# Tuning a minibinder against an Oleiphilus HPt protein

The starting design is a 64-residue minibinder that lays two helices across a mostly helical face of its target, an HPt domain-containing protein from an unclassified Oleiphilus. Every structure and binding outcome here is a computer prediction, with nothing measured at the bench.

Target sequence: MIDIDALSARLGNNATIVEKILGIFTTQYDSGAPVFESAITSGNTEEIYHLAHSLKGALANMCADEDAAAAAELESAARSGEIPEAHLVSEMEARIRAINEQIHTHLG

Starting binder: SARLIRMLFELLELLEEVEREAENGKGSGGEARVPDNIIRVIFNFARSNFYVLERREERAKRSQ

Structure prediction before any mutation:
Amino acid sequence: MIDIDALSARLGNNATIVEKILGIFTTQYDSGAPVFESAITSGNTEEIYHLAHSLKGALANMCADEDAAAAAELESAARSGEIPEAHLVSEMEARIRAINEQIHTHLG
Amino acid sequence: SARLIRMLFELLELLEEVEREAENGKGSGGEARVPDNIIRVIFNFARSNFYVLERREERAKRSQ
Repeated sequence: MIDIDALSARLGNNATIVEKILGIFTTQYDSGAPVFESAITSGNTEEIYHLAHSLKGALANMCADEDAAAAAELESAARSGEIPEAHLVSEMEARIRAINEQIHTHLG
Repeated sequence: SARLIRMLFELLELLEEVEREAENGKGSGGEARVPDNIIRVIFNFARSNFYVLERREERAKRSQ
């Protein structure tokens, strides 16, 4: 989950900046399809790596450190050239959905 | 890419709006600017989205 208080403090307690960053995340990650589905189906470990790396960075920048750690686990598996375990992908997708819900509730 | 450039313009517009609001709240004699550390956080967040933006643009070209 995003630590909204920590994010706000990092951004000078400027609600306009906070809300813009949250909106950019949902624009990229709340598209109706699972984030990793296409790359998993095609067996494209390089794409899984880049998606996981990007997600880790975005989550860390939004003060969602536990969720960023989950993305880092997918990144590590994909960097080794392996398809990550299905349960790790399923958990990451659940975390993304929960974060999208958190953002939508916050922007309300 | 066009999507990346658009996101950068949206972020620049955000910064101008925030600086404009700060000027209106300060009265005379000060310049309101977004602190460098906040600009760095915004840039790092924007950079982390570059791959996803590029991938979405590539898919849009193919879905004719």

On the binder's first helix, Glu10 forms a salt bridge with target Lys20, beside a patch covered by binder Leu14. On the second, Phe45 nestles among target Ile21, Ile24, Phe25, Ala58, Asn61 and Met62. Each step mutates the template, meaning the best binder so far.

Step 1. Does Asn44→Leu + Leu53→Ile + Arg56→Glu weaken or strengthen the binder's grip? Result: It weakens the predicted grip. In the template, Asn44 makes a backbone hydrogen bond to target Asn61, Leu53 rests on target Gln28, and Arg56 hydrogen-bonds to target Thr27 and Gln28. The variant cannot be placed reliably, and no single mutation can take the blame.

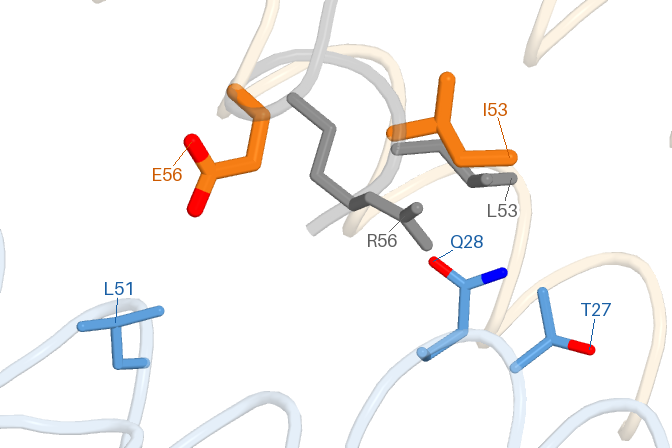
Arg56→Glu and Leu53→Ile overlaid on the earlier pose near target Thr27, Gln28 and Leu51, with old side chains gray, new ones orange and target residues blue. Throughout, dashed lines are the polar contacts of just the one model drawn; only those that persist from model to model count as bonds in the text.

Step 2. Does Met7→Gln do anything to binding at all? Result: Yes, it weakens predicted binding. Met7 only grazes target Ile24, and the more polar glutamine variant has no dependable pose. So faint a starting contact does little to explain the decline.

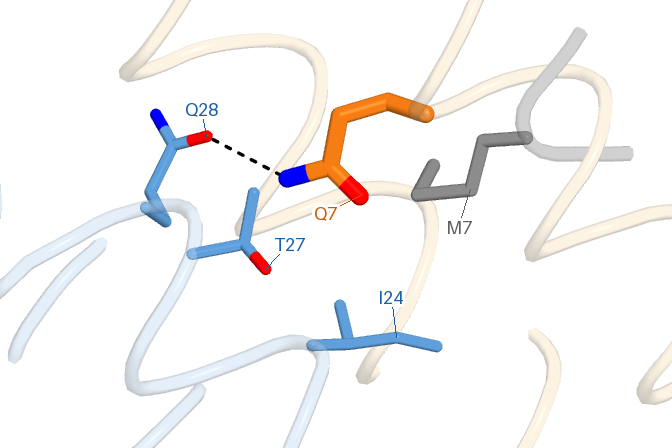
Met7→Gln beside target Ile24, Thr27 and Gln28.

Step 3. Should Ser48→His be considered a downgrade from the template? Result: Yes, a predicted downgrade. Ser48 sits against target Gly57 and hydrogen-bonds to the backbone of target Ala58. A bulkier ring may be hard to accommodate as this template sits, though the variant's placement is uncertain.

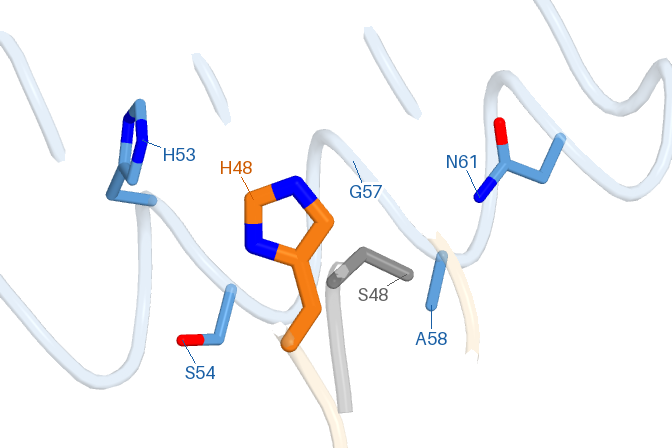
Ser48→His near target Ser54, Gly57 and Ala58.

Step 4. Is the binder improved by Val52→Ala? Result: It appears not; modelled binding worsens. Val52 leans on target Tyr29. The variant has no trustworthy pose, but trimming two methyl groups plausibly costs useful packing.

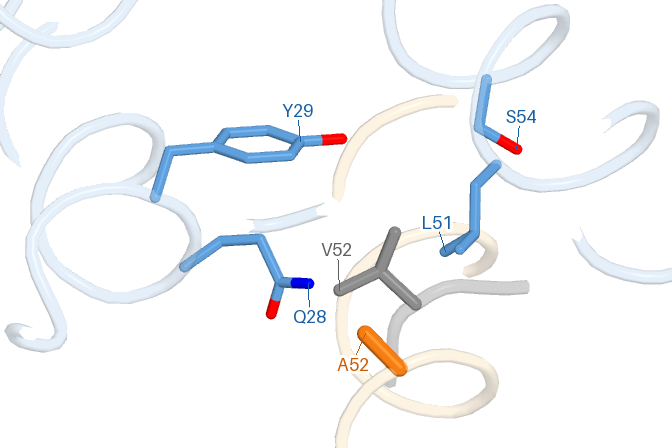
Val52→Ala near target Gln28, Tyr29 and Leu51.

Step 5. Does Ile38→Thr affect how the binder holds the target? Result: It seems to: predicted binding weakens. Ile38 makes a nonpolar contact with target Leu11. The smaller, more polar threonine may support that contact less well in this template, although no clear pose emerges.

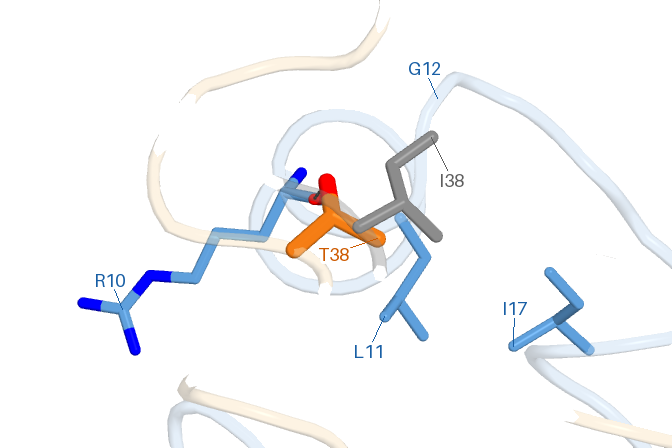
Ile38→Thr beside target Arg10, Leu11 and Gly12.

Step 6. Should we expect Arg59→Gln to boost binding? Result: Yes, a boost is predicted. The mutation removes a positive charge from the second helix, but neither side chain touches the target consistently, so the contacts leave the gain unexplained. Gln59 joins the template.

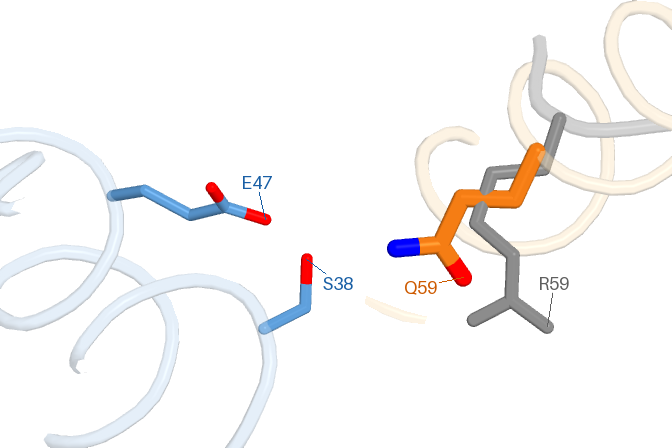
Arg59→Gln with target Ser38 and Glu47.

Step 7. Does Met7→Gln + Ile38→Thr + Ser48→His loosen or tighten the grip? Result: It greatly tightens the predicted grip, and all three mutations enter the template. Gln7 keeps methionine's contact with target Ile24 and adds a hydrogen bond to target Thr27. Thr38 still meets target Leu11 while bonding to the backbone of target Arg10. His48 gives up serine's bond to target Ala58 and lies against target Ser54 and Gly57. Elsewhere, binder Arg3 and Leu4 gain contacts around target Thr27, while binder Asn44, Tyr51 and Val52 lose some of theirs. Each mutation hurt on its own before Gln59 arrived, so they may together favor a shifted seating, perhaps with its help.

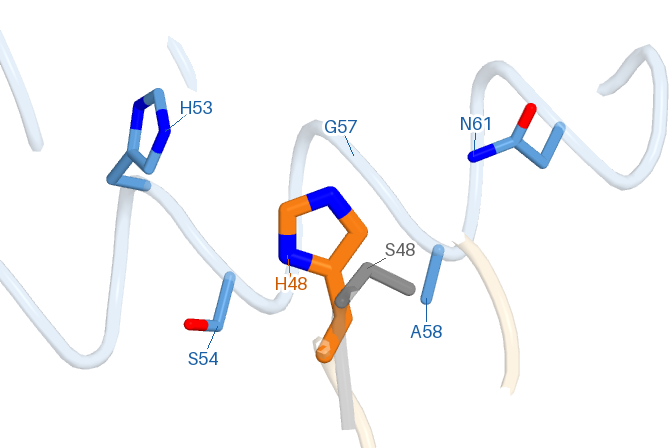
Ser48→His among target His53, Ser54, Gly57 and Ala58.

Step 8. Does Thr38→Tyr make any difference to binding? Result: Yes, it sharply weakens predicted binding. The variant finds no convincing pose. Tyrosine's large ring probably cannot reproduce threonine's close fit against target Leu11 and the backbone of target Arg10.

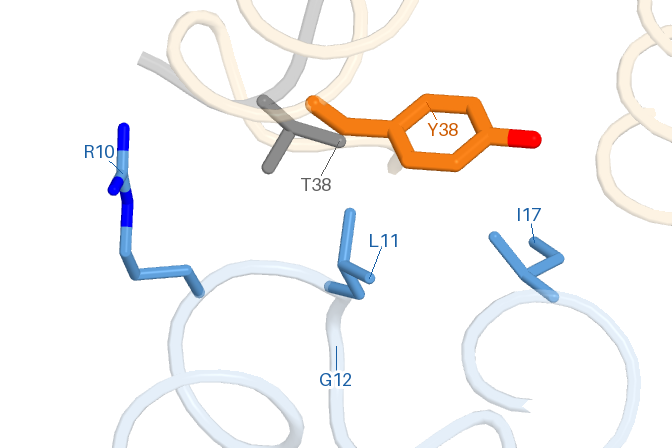
Thr38→Tyr near target Arg10, Leu11 and Ile17.

Step 9. Is Leu14→Val + Thr38→Asp + Arg55→Thr a downgrade? Result: Yes, a large predicted downgrade. In the template, Leu14 covers target Thr16, Ile17 and Lys20, Thr38 holds target Arg10 and Leu11, and Arg55 forms a salt bridge with target Glu47. All are altered at once and the pose becomes uncertain, so their costs cannot be separated.

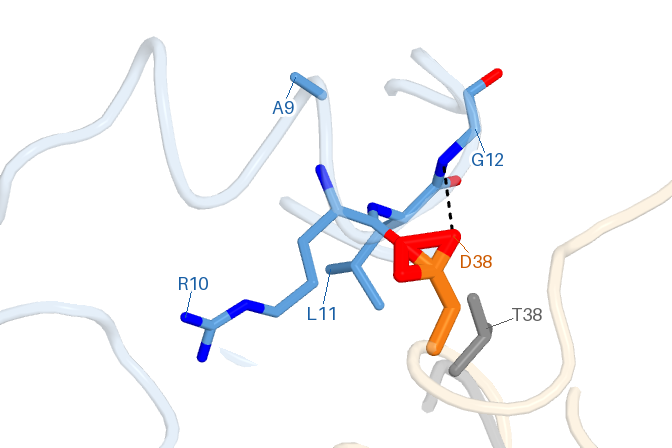
Thr38→Asp beside target Ala9, Arg10, Leu11 and Gly12.

Step 10. Does Arg3→His improve the binder? Result: It appears not; computed binding worsens. Near the start of the first helix, Arg3 rests on target Thr27, whereas histidine only brushes it. Arginine's longer reach may be what counts.

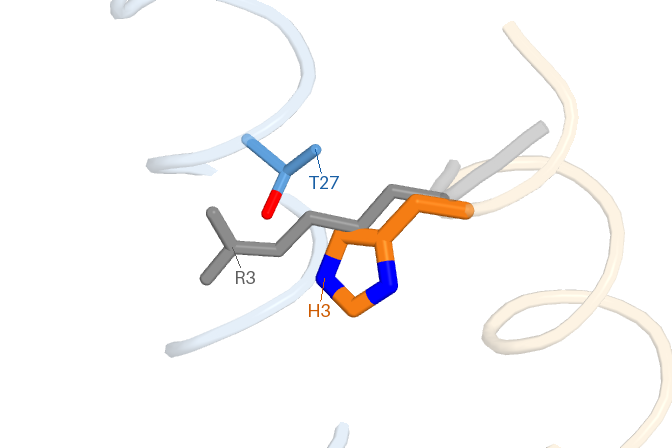
Arg3→His next to target Thr27.

Step 11. Does Leu4→His + Gln7→Glu + Glu10→Asp affect binding? Result: It seems to: predicted binding weakens severely. The template uses Leu4 against target Thr27 and Gln28, Gln7 against target Ile24 and Thr27, and Glu10 against target Lys20. Lost nonpolar surface, a lost hydrogen-bond donor or a shorter acid could each matter, but there is no reliable pose to inspect.

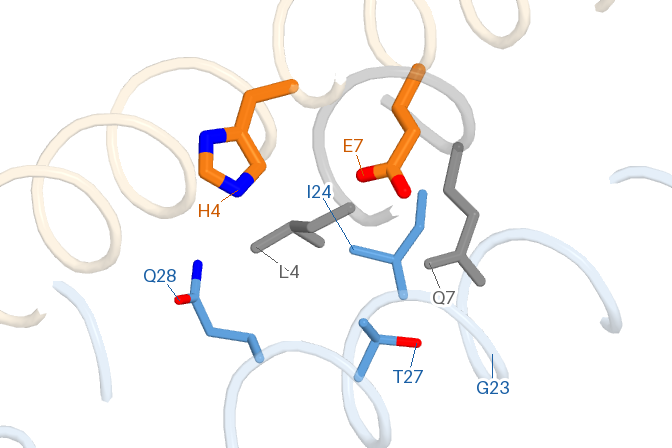
Gln7→Glu and Leu4→His overlaid on the earlier pose near target Ile24, Thr27 and Gln28.

Step 12. Should we expect a boost from His48→Gln? Result: No, a steep decline is predicted. Glutamine keeps the contact with target Gly57 but loses target Ser54. In this seating, a flat ring seems to cover these small residues better than a flexible amide does.

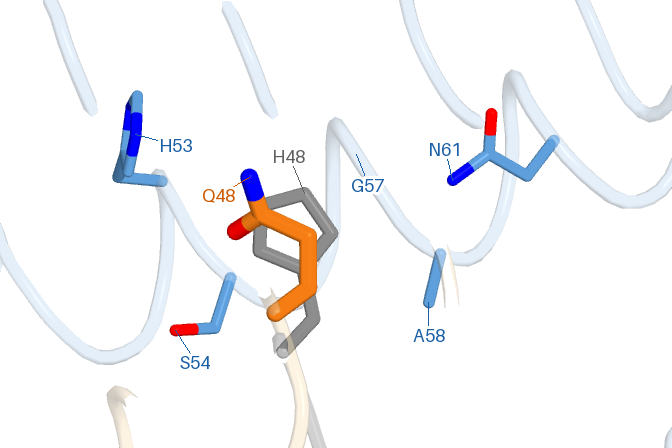
His48→Gln facing target Ser54, Gly57 and Ala58.

Step 13. Does Leu14→Glu weaken or strengthen the grip? Result: It weakens the predicted grip drastically. Leucine spans target Thr16, Ile17 and Lys20, while glutamate retains only target Ile17. This template appears to depend on the packing that is lost.

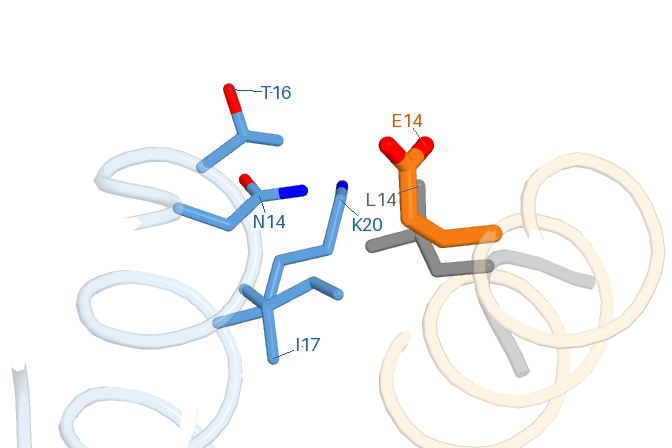
Leu14→Glu near target Asn14, Thr16, Ile17 and Lys20.

Step 14. Does Leu4→Val + Leu14→Glu + Val52→Ala do anything to binding? Result: Yes, modelled binding is far weaker. Leu4 and Val52 both touch target Gln28 in the template, and the variant has no credible pose. Glu14 alone was very costly on this template and could account for the drop, though the two shortened side chains may contribute.

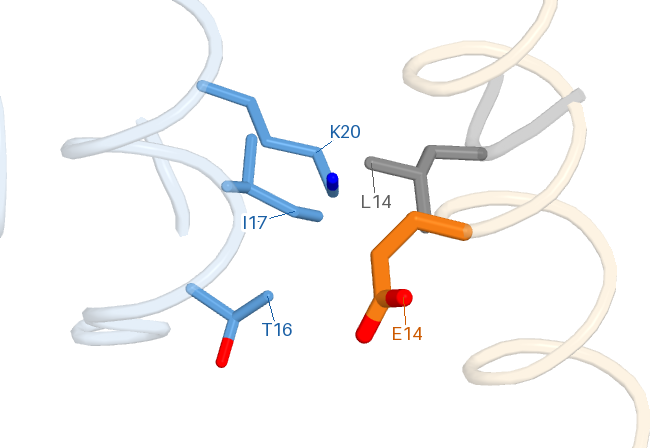
Leu14→Glu beside target Thr16, Ile17 and Lys20.

Step 15. Should Leu4→Val + Pro35→Leu + Tyr51→Arg count as a downgrade? Result: Yes, a computed downgrade. Val4 preserves the contacts with target Thr27 and Gln28. However, Leu35 in the loop loses proline's contact with target Gly12, and Arg51 leaves target His50 to skim target Ser54. Binder Thr38 also loses its hydrogen bond, and binder Ile42 slips off target Leu11. New contacts farther along the second helix apparently fail to compensate.

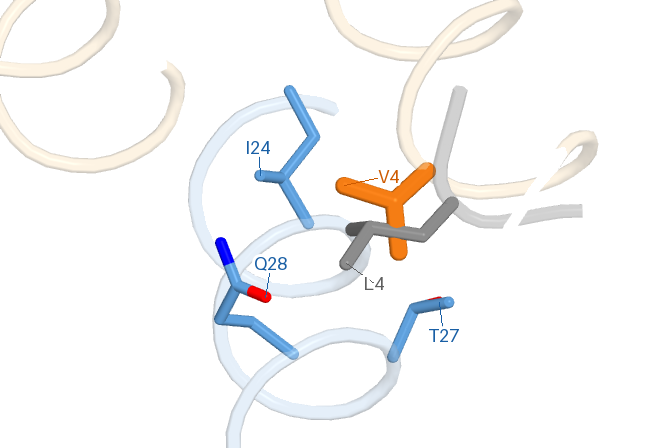
Leu4→Val near target Ile24, Thr27 and Gln28.

Step 16. Is the binder improved by Arg55→Ile? Result: It appears so; predicted binding strengthens, and Ile55 joins the template. Arginine's salt bridge with target Glu47 gives way to packing against target Glu47, His50 and Leu51, a patch that seems to suit a branched nonpolar side chain. The acid finds other partners, touching binder Gln59 and forming a salt bridge with binder Arg62. Binder Arg56 also gains a hydrogen bond to the backbone of target Ala33.

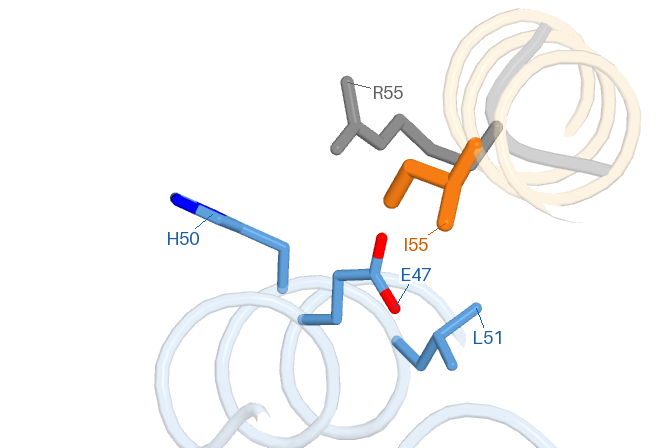
Arg55→Ile with target Glu47, His50 and Leu51.

Step 17. Does Leu14→Glu affect binding on this updated template? Result: It doesn't appear to; predicted binding is about the same, and the template keeps Leu14. Glutamate loses target Thr16 but holds target Ile17 and Lys20, while binder Leu11 loses touch with that lysine. Only Ile55 distinguishes this from step 13, suggesting that a firmer hold elsewhere makes the mutation tolerable.

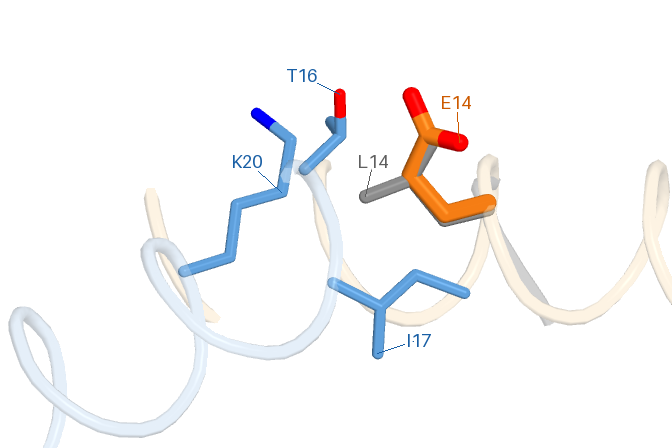
Leu14→Glu facing target Thr16, Ile17 and Lys20.

The best design comes from step 16 and carries Met7→Gln + Ile38→Thr + Ser48→His + Arg55→Ile + Arg59→Gln. It is predicted to bind far better than the starting design, with a confidently modelled interface.

Final binder: SARLIRQLFELLELLEEVEREAENGKGSGGEARVPDNTIRVIFNFARHNFYVLEIREEQAKRSQ

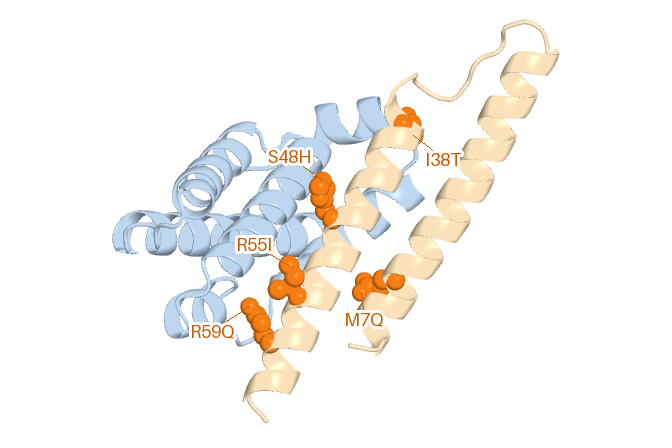
The whole final complex, with the target pale blue, the binder pale orange and the side chains that differ from the start as orange spheres.

So what does this target want? The predictions favor a nonpolar center, with binder Leu11, Ile42 and Phe45 covering the patch around target Ile17, Ile21 and Ile24, although those binder positions were never varied. On the first helix, they favor a long side chain at position 3, and the best design pairs packing from Leu4 and Leu14 with a hydrogen bond from Gln7 and a salt bridge from Glu10. On the second, they favor a compact hydrogen-bonding Thr38, a ring at His48, branched nonpolar Val52 and Ile55, and neutral glutamine over arginine at 59.

They argue against a bulky aromatic at binder position 38, glutamine at 48 and alanine at 52, while glutamate at 14 is at best tolerated. Above all, they favor keeping Gln7, Thr38 and His48 together alongside Gln59, since each of the three lowers predicted binding when added alone to the starting design.